How do you hold a surface that is both greasy and positively charged? That is the problem posed by our site on NMB0681, a putative sulfur carrier protein from Neisseria meningitidis serogroup B, where hydrophobic side chains lie alongside lysines and an arginine. Every structure and binding effect we discuss is a computed prediction, not a laboratory measurement.

Here is the target: MNSETLDVTGLKCPLPILRAKKALAQMQQGDVLTVLATDGGAPGDFEAFCRQTGHVLLDASEQDGVFTLVVQHK

And here is our starting antibody Fv, numbered sequentially along each chain: VH: QVQLQESGPGLVKPSQTLSLTCSFSGFSLDPFGSTVGWIRQPSGKGLEWLAHILGSGALVYNPSLKSRLTISKDTSKNQVSLKITSVTAADTAVYFCAHADWLELEKNYWGQGTLVTVSS VL: DIQMTQSTSSLSASVGDRVTITCRASQSIGDDLNWYQQKPGKAVKLLIYYASSLASGVPSRFSGSGSGTDYTLTISSLQQEDFATYFCQQSYNFPLTFGQGTKLEIK

Predicted starting complex, target first:
């Protein structure tokens, strides 16, 4: 199980999702991607993305305007 | 089948507001991952991306024109609109609307474009 | 802003020729690069997405290659209907930007 961090702070919709999809495509089942984002729609977008793709959203939190979205590869 | 069609005024006087409507069918504007945007092309020149909007209402403007642009949607009518304020001759162009799916990148469709001329 | 440069604005060729059109980005764009075909009075048509993937319904004589900052559209055997203007476009960051276009003309 590998863990990676993806910094998409400053990117606007829908770029955070596209970058996360690209990163996940290079990962294997059970690997964890931690996404850092500042776009206000990111938590909702990642919830919907994970539902659509089968990836698992393990956590979504916010501190100081930065969302941390933890995604586990299906 | 995906279709997009632009409609606009044809002729607009300088300093007025240019209003454009994109009517589309064959797809829904999803809350995320799918956009309708506007691109323009002055005669004999390159393409310039202006703005896009998602079904959620999230939007992005080209910073070079941001102060003059307003993009909006009417999801019940399958329409997206663009307004450009304080137009000049530099705003004369063919205006295209386009649908892009950012999760299925091959899904990228354009209308035929509509000519808008800014002239006295 | 990411500048996209197509150094050739016009290219003359004959039916059957192999044609290449180049596009350079001012920074690396992660293969977020589309190729479009434009003919007067018609909707712009996507040919290639993600630098090298052929869009549905596009003839196999079209192909895309490249990475980083340098990208190429190739038409392996030019057909009469391929005379048009070709644009590259990056979708790596906003504003989305296009190359200036390469007009492919009959020799």
């Amino acid at each position: 199980m590998n863990s990676e961090t993806l910094d998409v702070t400053g990117l606007k919709c829908p770029l955070p999702i596209l970058r996360a999809k690209k990163a996940l495509a290079q990962m294997q089942q059970g690997d964890v991607l931690t996404v850092l984002a500042t776009d206000g729609g990111a938590p909702g977008d990642f919830e919907a993305f994970c539902r659509q793709t089968g990836h698992v959203l393990l956590d979504a939190s916010e501190q100081d305007g930065v969302f941390t979205l933890v995604v586990q590869h299906k | 089948q995906v279709q997009l069609q632009e409609s606009g005024p044809g002729l607009v006087k300088p300093s007025q507001t240019l209003s454009l409507t994109c009517s589309f069918s064959g797809f829904s504007l999803d809350p995320f991952g799918s956009t309708v945007g506007w691109i323009r092309q002055p005669s004999g020149k390159g393409l310039e991306w202006l703005a896009h909007i998602l079904g959620s209402g999230a939007l992005v403007y080209n910073p070079s024109l941001k102060s003059r642009l307003t993009i909006s949607k009417d999801t019940s009518k399958n329409q997206v609109s663009l307004k450009i304020t304080s137009v000049t001759a530099a705003d004369t162009a063919v205006y295209f609307c386009a649908h892009a799916d950012w999760l299925e990148l091959e899904k990228n469709y354009w209308g035929q474009g509509t000519l808008v001329t800014v002239s006295s | 802003d990411i500048q996209m440069t197509q150094s050739t604005s016009s290219l003359s060729a004959s039916v059957g020729d192999r044609v290449t059109i180049t596009c350079r980005a001012s920074q690396s764009i992660g293969d977020d690069l589309n190729w479009y075909q434009q003919k007067p009075g018609k909707a712009v048509k996507l040919l290639i997405y993600y630098a090298s993937s052929l869009a549905s319904g596009v003839p196999s004589r079209f192909s895309g290659s490249g990475s980083g900052t340098d990208y190429t559209l190739t038409i392996s055997s030019l057909q009469q209907e391929d005379f048009a203007t070709y644009f590259c476009q990056q979708s790596y960051n906003f504003p989305l930007t296009f190359g200036q276009g390469t007009k492919l003309e009959i020799k």

At the outset, heavy-chain F32, W102 and L103 cover a largely hydrophobic patch that includes target P14, I17, L18 and F49, while the light chain meets target R19 and K22. Each mutant is compared with the best design so far, our baseline.

For light-chain G30D/S91T, the computed result is slightly tighter binding. In CDR-L1, aspartate keeps glycine's backbone hydrogen bond to target K22 and adds a salt bridge. In CDR-L3, threonine only grazes target L15, as serine does. The charge pair may help, but the edits come together, and some contacts with target C13 and I17 disappear. Both edits enter the baseline.

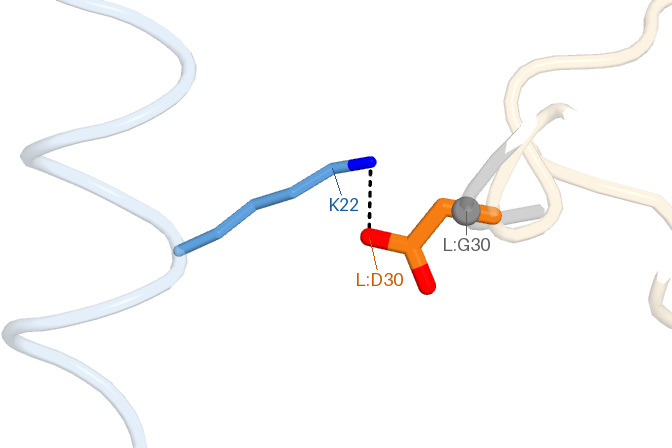
Light-chain G30D beside target K22, with the old side chain gray, the new one orange and target residues blue. Each close-up shows one of several predicted models, with close polar atoms joined by dashes; the text counts only contacts that most of the models share.

Heavy-chain F32K with light-chain Y92D leaves the predicted hold far looser. In the baseline, the CDR-H1 phenylalanine rests against target I17 and D45, and the CDR-L3 tyrosine against target R19. The mutant cannot be placed reliably, so we can only suspect that trading two rings for charges costs too much packing.

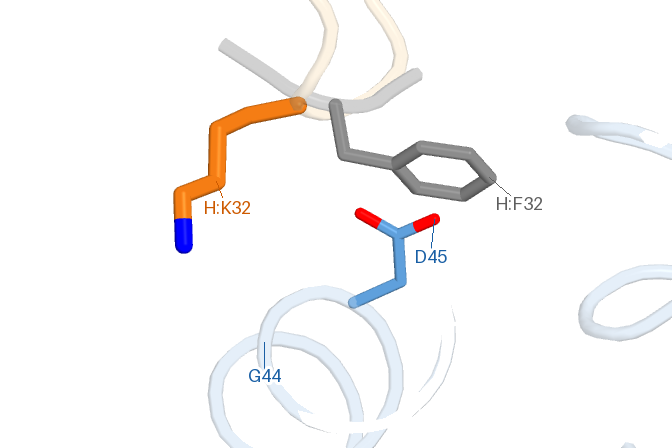
Heavy-chain F32K near target G44 and D45, with the old binder laid onto the new pose.

The variant combining heavy-chain F32W and light-chain N93M is expected to perform slightly worse than the baseline. Tryptophan keeps target I17 and packs against A48, F49 and Q52, but gives up D45 and a backbone hydrogen bond to Q52. The CDR-L3 methionine merely brushes target L15. Touching more residues need not mean fitting better.

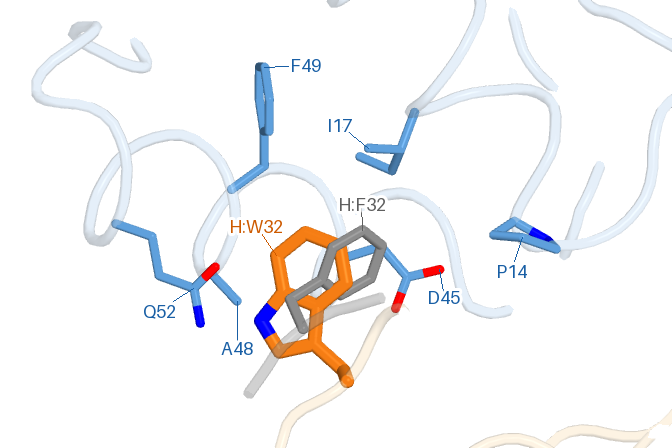
Heavy-chain F32W among target I17, D45, A48, F49 and Q52.

For heavy-chain L54F/W102I, we compute weaker binding. The CDR-H3 tryptophan spans target P14, L15 and L18, whereas isoleucine reaches only L18, and neighbouring heavy-chain L103 loses its backbone hydrogen bond to target K21. In CDR-H2, position 54 shifts from target C13 to P14. Isoleucine may be too small for this patch, though either edit could be responsible.

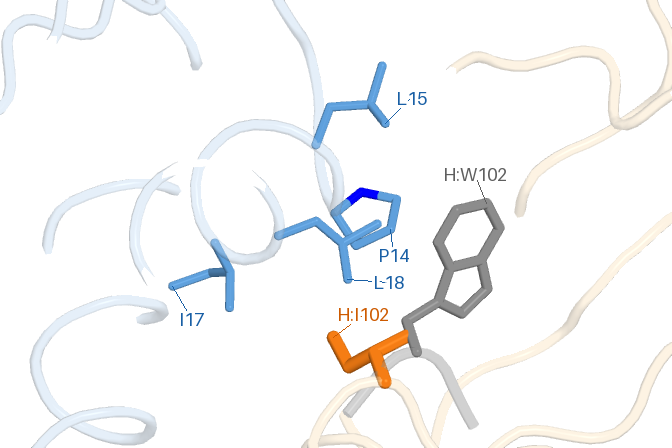
Heavy-chain W102I facing target P14, L15, I17 and L18.

Heavy-chain V60N/W102F tightens the modelled hold. In CDR-H2, a valine that hardly reaches the target becomes an asparagine that hydrogen-bonds to the backbone of target C13. Phenylalanine keeps target P14 and L18 and exchanges L15 for I17. The polar bond and the compact ring are both plausible contributors, and we carry both edits forward.

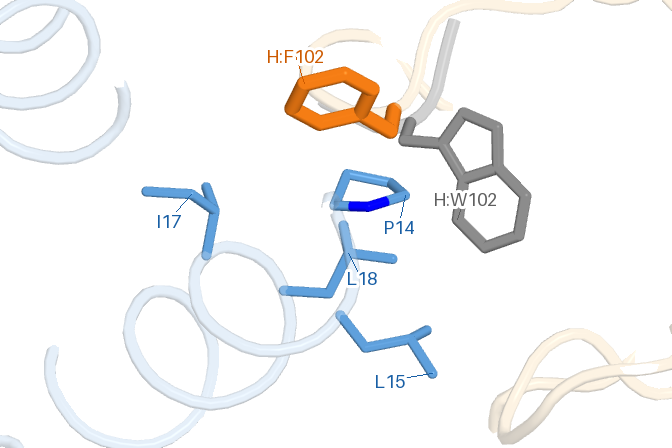
Heavy-chain W102F facing target P14, L15, I17 and L18.

With heavy-chain L59I and light-chain F94L, predicted performance is on par with the baseline. Neither side chain at position 59, in CDR-H2, engages the target steadily. The CDR-L3 leucine keeps target L15 but loses P14, while light-chain N93 gains a hydrogen bond to target R19, perhaps in compensation. Neither edit is kept.

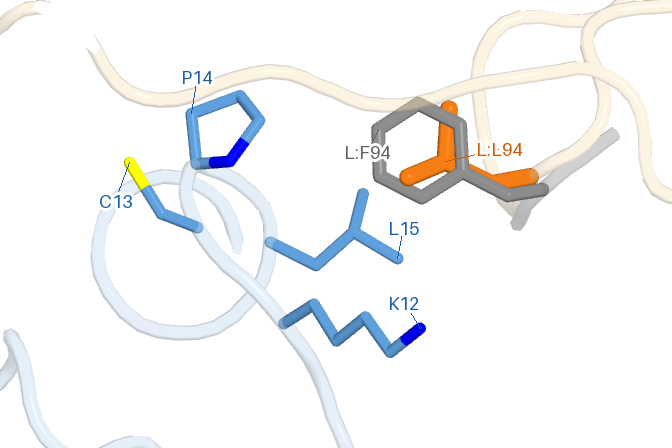
Light-chain F94L beside target K12, C13, P14 and L15.

Pair heavy-chain L59I with light-chain L96W, and computed binding is essentially unaltered. Neither original leucine has a lasting contact. The isoleucine now skims target K12, and the CDR-L3 tryptophan leans on target L15, with no evident net benefit. The baseline stands.

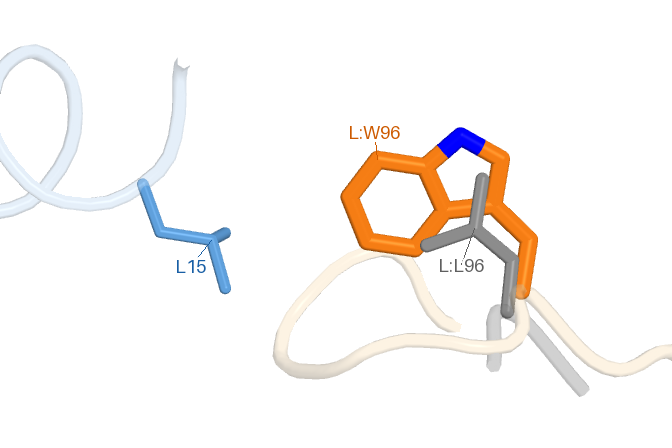
Light-chain L96W near target L15.

Heavy-chain P31A with light-chain L96W makes the predicted grip tighter. The contacts do not explain this, since neither position steadily touches the target before or after. Elsewhere, heavy-chain L54 regains target C13, and heavy-chain F32 loses target I17. Removing proline might let CDR-H1 settle differently, but that is conjecture. Both edits join the baseline.

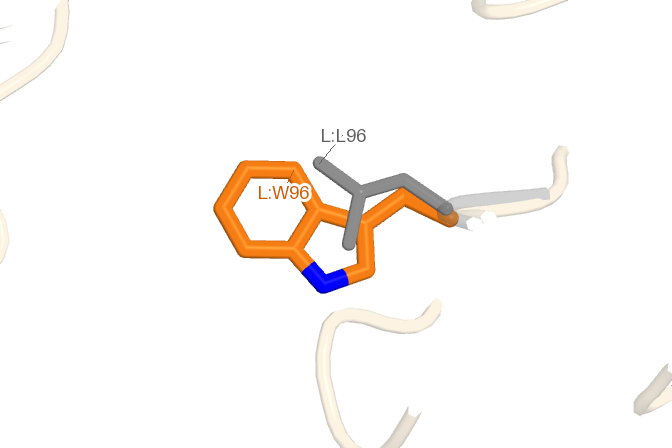
Light-chain L96W, with no target residue close enough to draw.

The mutant carrying heavy-chain L54T and light-chain F94L is expected to match the baseline. Both positions let go of target P14, retaining C13 and L15 respectively. Light-chain W96 now reaches target P14, which may cover the loss. We keep neither edit.

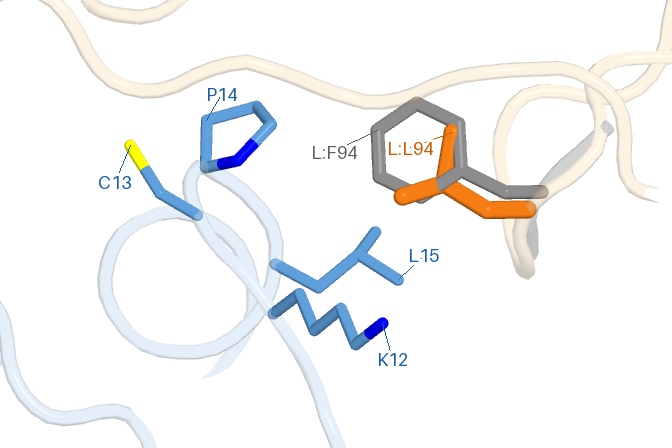
Light-chain F94L alongside target K12, C13, P14 and L15.

For heavy-chain H52M with light-chain D30Q, computed binding is about the same. The CDR-H2 methionine, like histidine, only brushes target P14. Glutamine preserves the backbone hydrogen bond to target K22 without the salt bridge, suggesting that this charge pair is dispensable here. Our baseline stays.

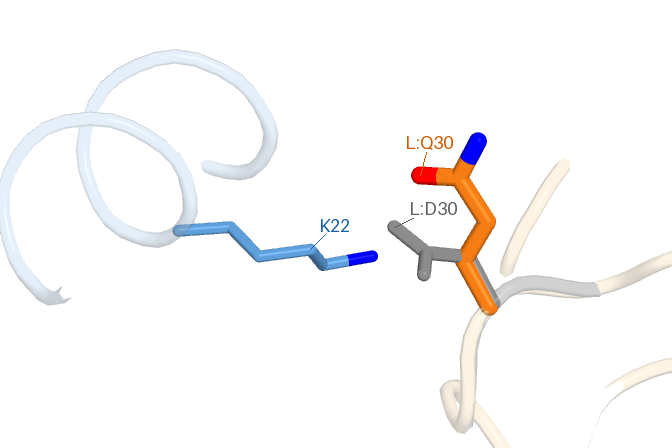
Light-chain D30Q beside target K22.

Light-chain D30Q/Y92D leaves the modelled hold slightly looser. Position 30 again loses its salt bridge. Aspartate at 92 forms new ones with target R19 and K22, but tyrosine's packing against R19 goes, as does that of light-chain Y50 against target K22. Charge pairing apparently does not quite repay those losses.

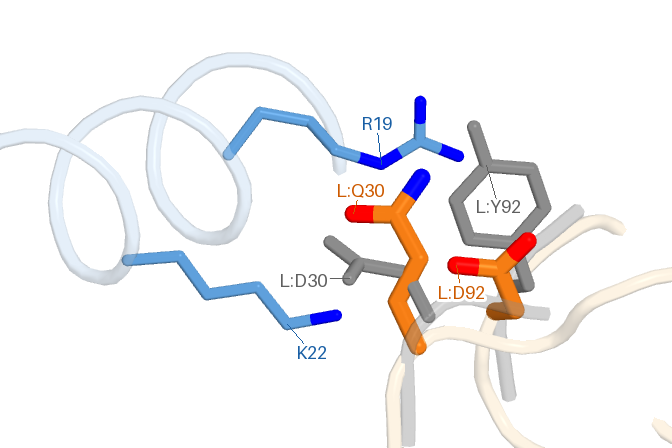
Light-chain D30Q/Y92D with target R19 and K22.

Combining heavy-chain L54S with light-chain F94Y gives a variant predicted to perform worse than the baseline. The small, polar serine loses leucine's contacts with target C13 and P14. Tyrosine retains target P14 and L15 and adds a hydrogen bond to the C13 backbone, so suspicion falls on the serine.

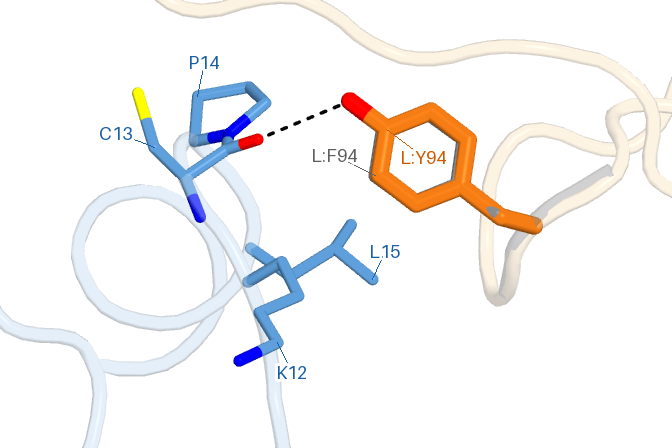
Light-chain F94Y beside target K12, C13, P14 and L15.

For light-chain D30W/Y92V, the prediction is weaker binding. Both backbone hydrogen bonds survive, but the salt bridge to target K22 and the packing against target R19 vanish. Since glutamine is tolerated at position 30, the likelier causes are the missing tyrosine ring or tryptophan's bulk.

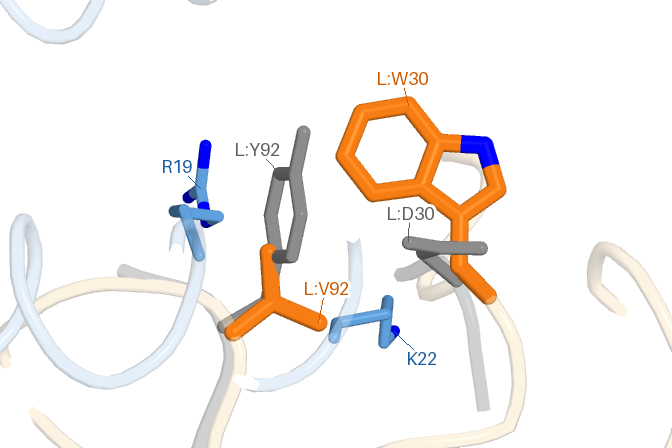
Light-chain D30W/Y92V with target R19 and K22.

Heavy-chain E104Q with light-chain F94Y leaves the expected hold much as it is. In CDR-H3, only a glancing contact with target K21 is lost. Tyrosine again bonds to the backbone of target C13 and seems tolerated, strengthening our suspicion of heavy-chain L54S. Neither edit is adopted.

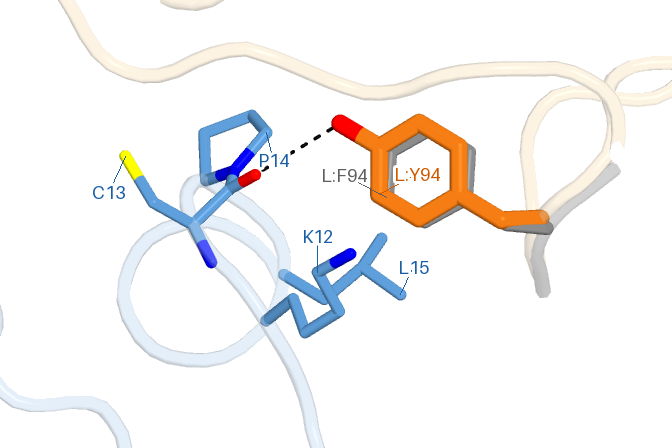
Light-chain F94Y near target K12, C13, P14 and L15.

With heavy-chain A58V and light-chain N93E, modelled performance is level with the baseline. The CDR-H2 valine sits against target C13, as alanine does. Glutamate loses asparagine's hydrogen bond to target R19 and forms no salt bridge, though light-chain Y92 gains a hydrogen bond to that arginine, possibly offsetting the loss. The baseline is unchanged.

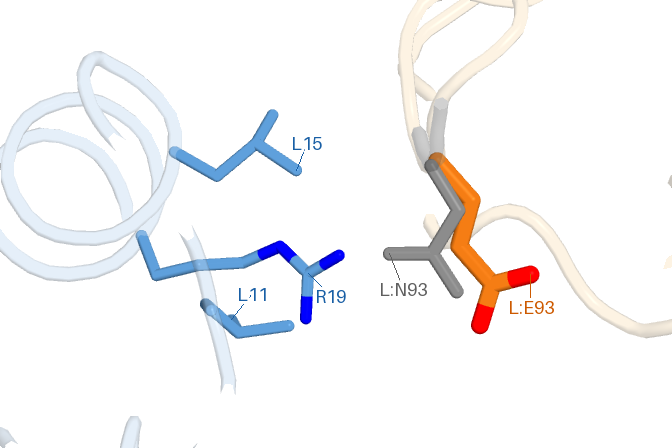
Light-chain N93E near target L11, L15 and R19.

Our best design therefore carries heavy-chain P31A/V60N/W102F and light-chain G30D/S91T/L96W, and its predicted binding is far better than that of the start.

Here is its sequence: VH: QVQLQESGPGLVKPSQTLSLTCSFSGFSLDAFGSTVGWIRQPSGKGLEWLAHILGSGALNYNPSLKSRLTISKDTSKNQVSLKITSVTAADTAVYFCAHADFLELEKNYWGQGTLVTVSS VL: DIQMTQSTSSLSASVGDRVTITCRASQSIDDDLNWYQQKPGKAVKLLIYYASSLASGVPSRFSGSGSGTDYTLTISSLQQEDFATYFCQQTYNFPWTFGQGTKLEIK

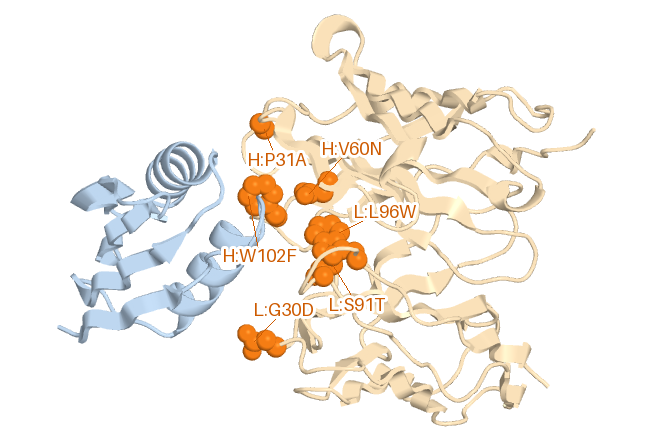
The whole final complex, with the target pale blue, the binder pale orange and side chains that differ from the start as orange spheres.

So what does this target want? On the heavy chain, the predictions favor phenylalanine at 32, against target D45, A48 and F49, and at 102, over target P14, I17 and L18. Heavy-chain L103 adds packing against target F49 and a backbone hydrogen bond to K21. Around target C13, they favor asparagine at heavy-chain 60 to bond with the backbone, and enough side chain at heavy-chain 54 to stay in contact. Heavy-chain A31 and light-chain W96 are favored as a pair, for reasons that remain unclear.

On the light chain, the favored arrangement surrounds target K22 with D30, D32 and Y50, though glutamine also seems to serve at 30. Light-chain Y92 lies against target R19, and light-chain 94 covers target L15 with a ring or a leucine.

Bearing in mind that every edit comes with a partner, the predictions argue against lysine at heavy-chain 32, isoleucine at heavy-chain 102, serine at heavy-chain 54 and loss of the ring at light-chain 92. For all the positive charge on this site, they favor preserving the packing and adding polar contacts around it.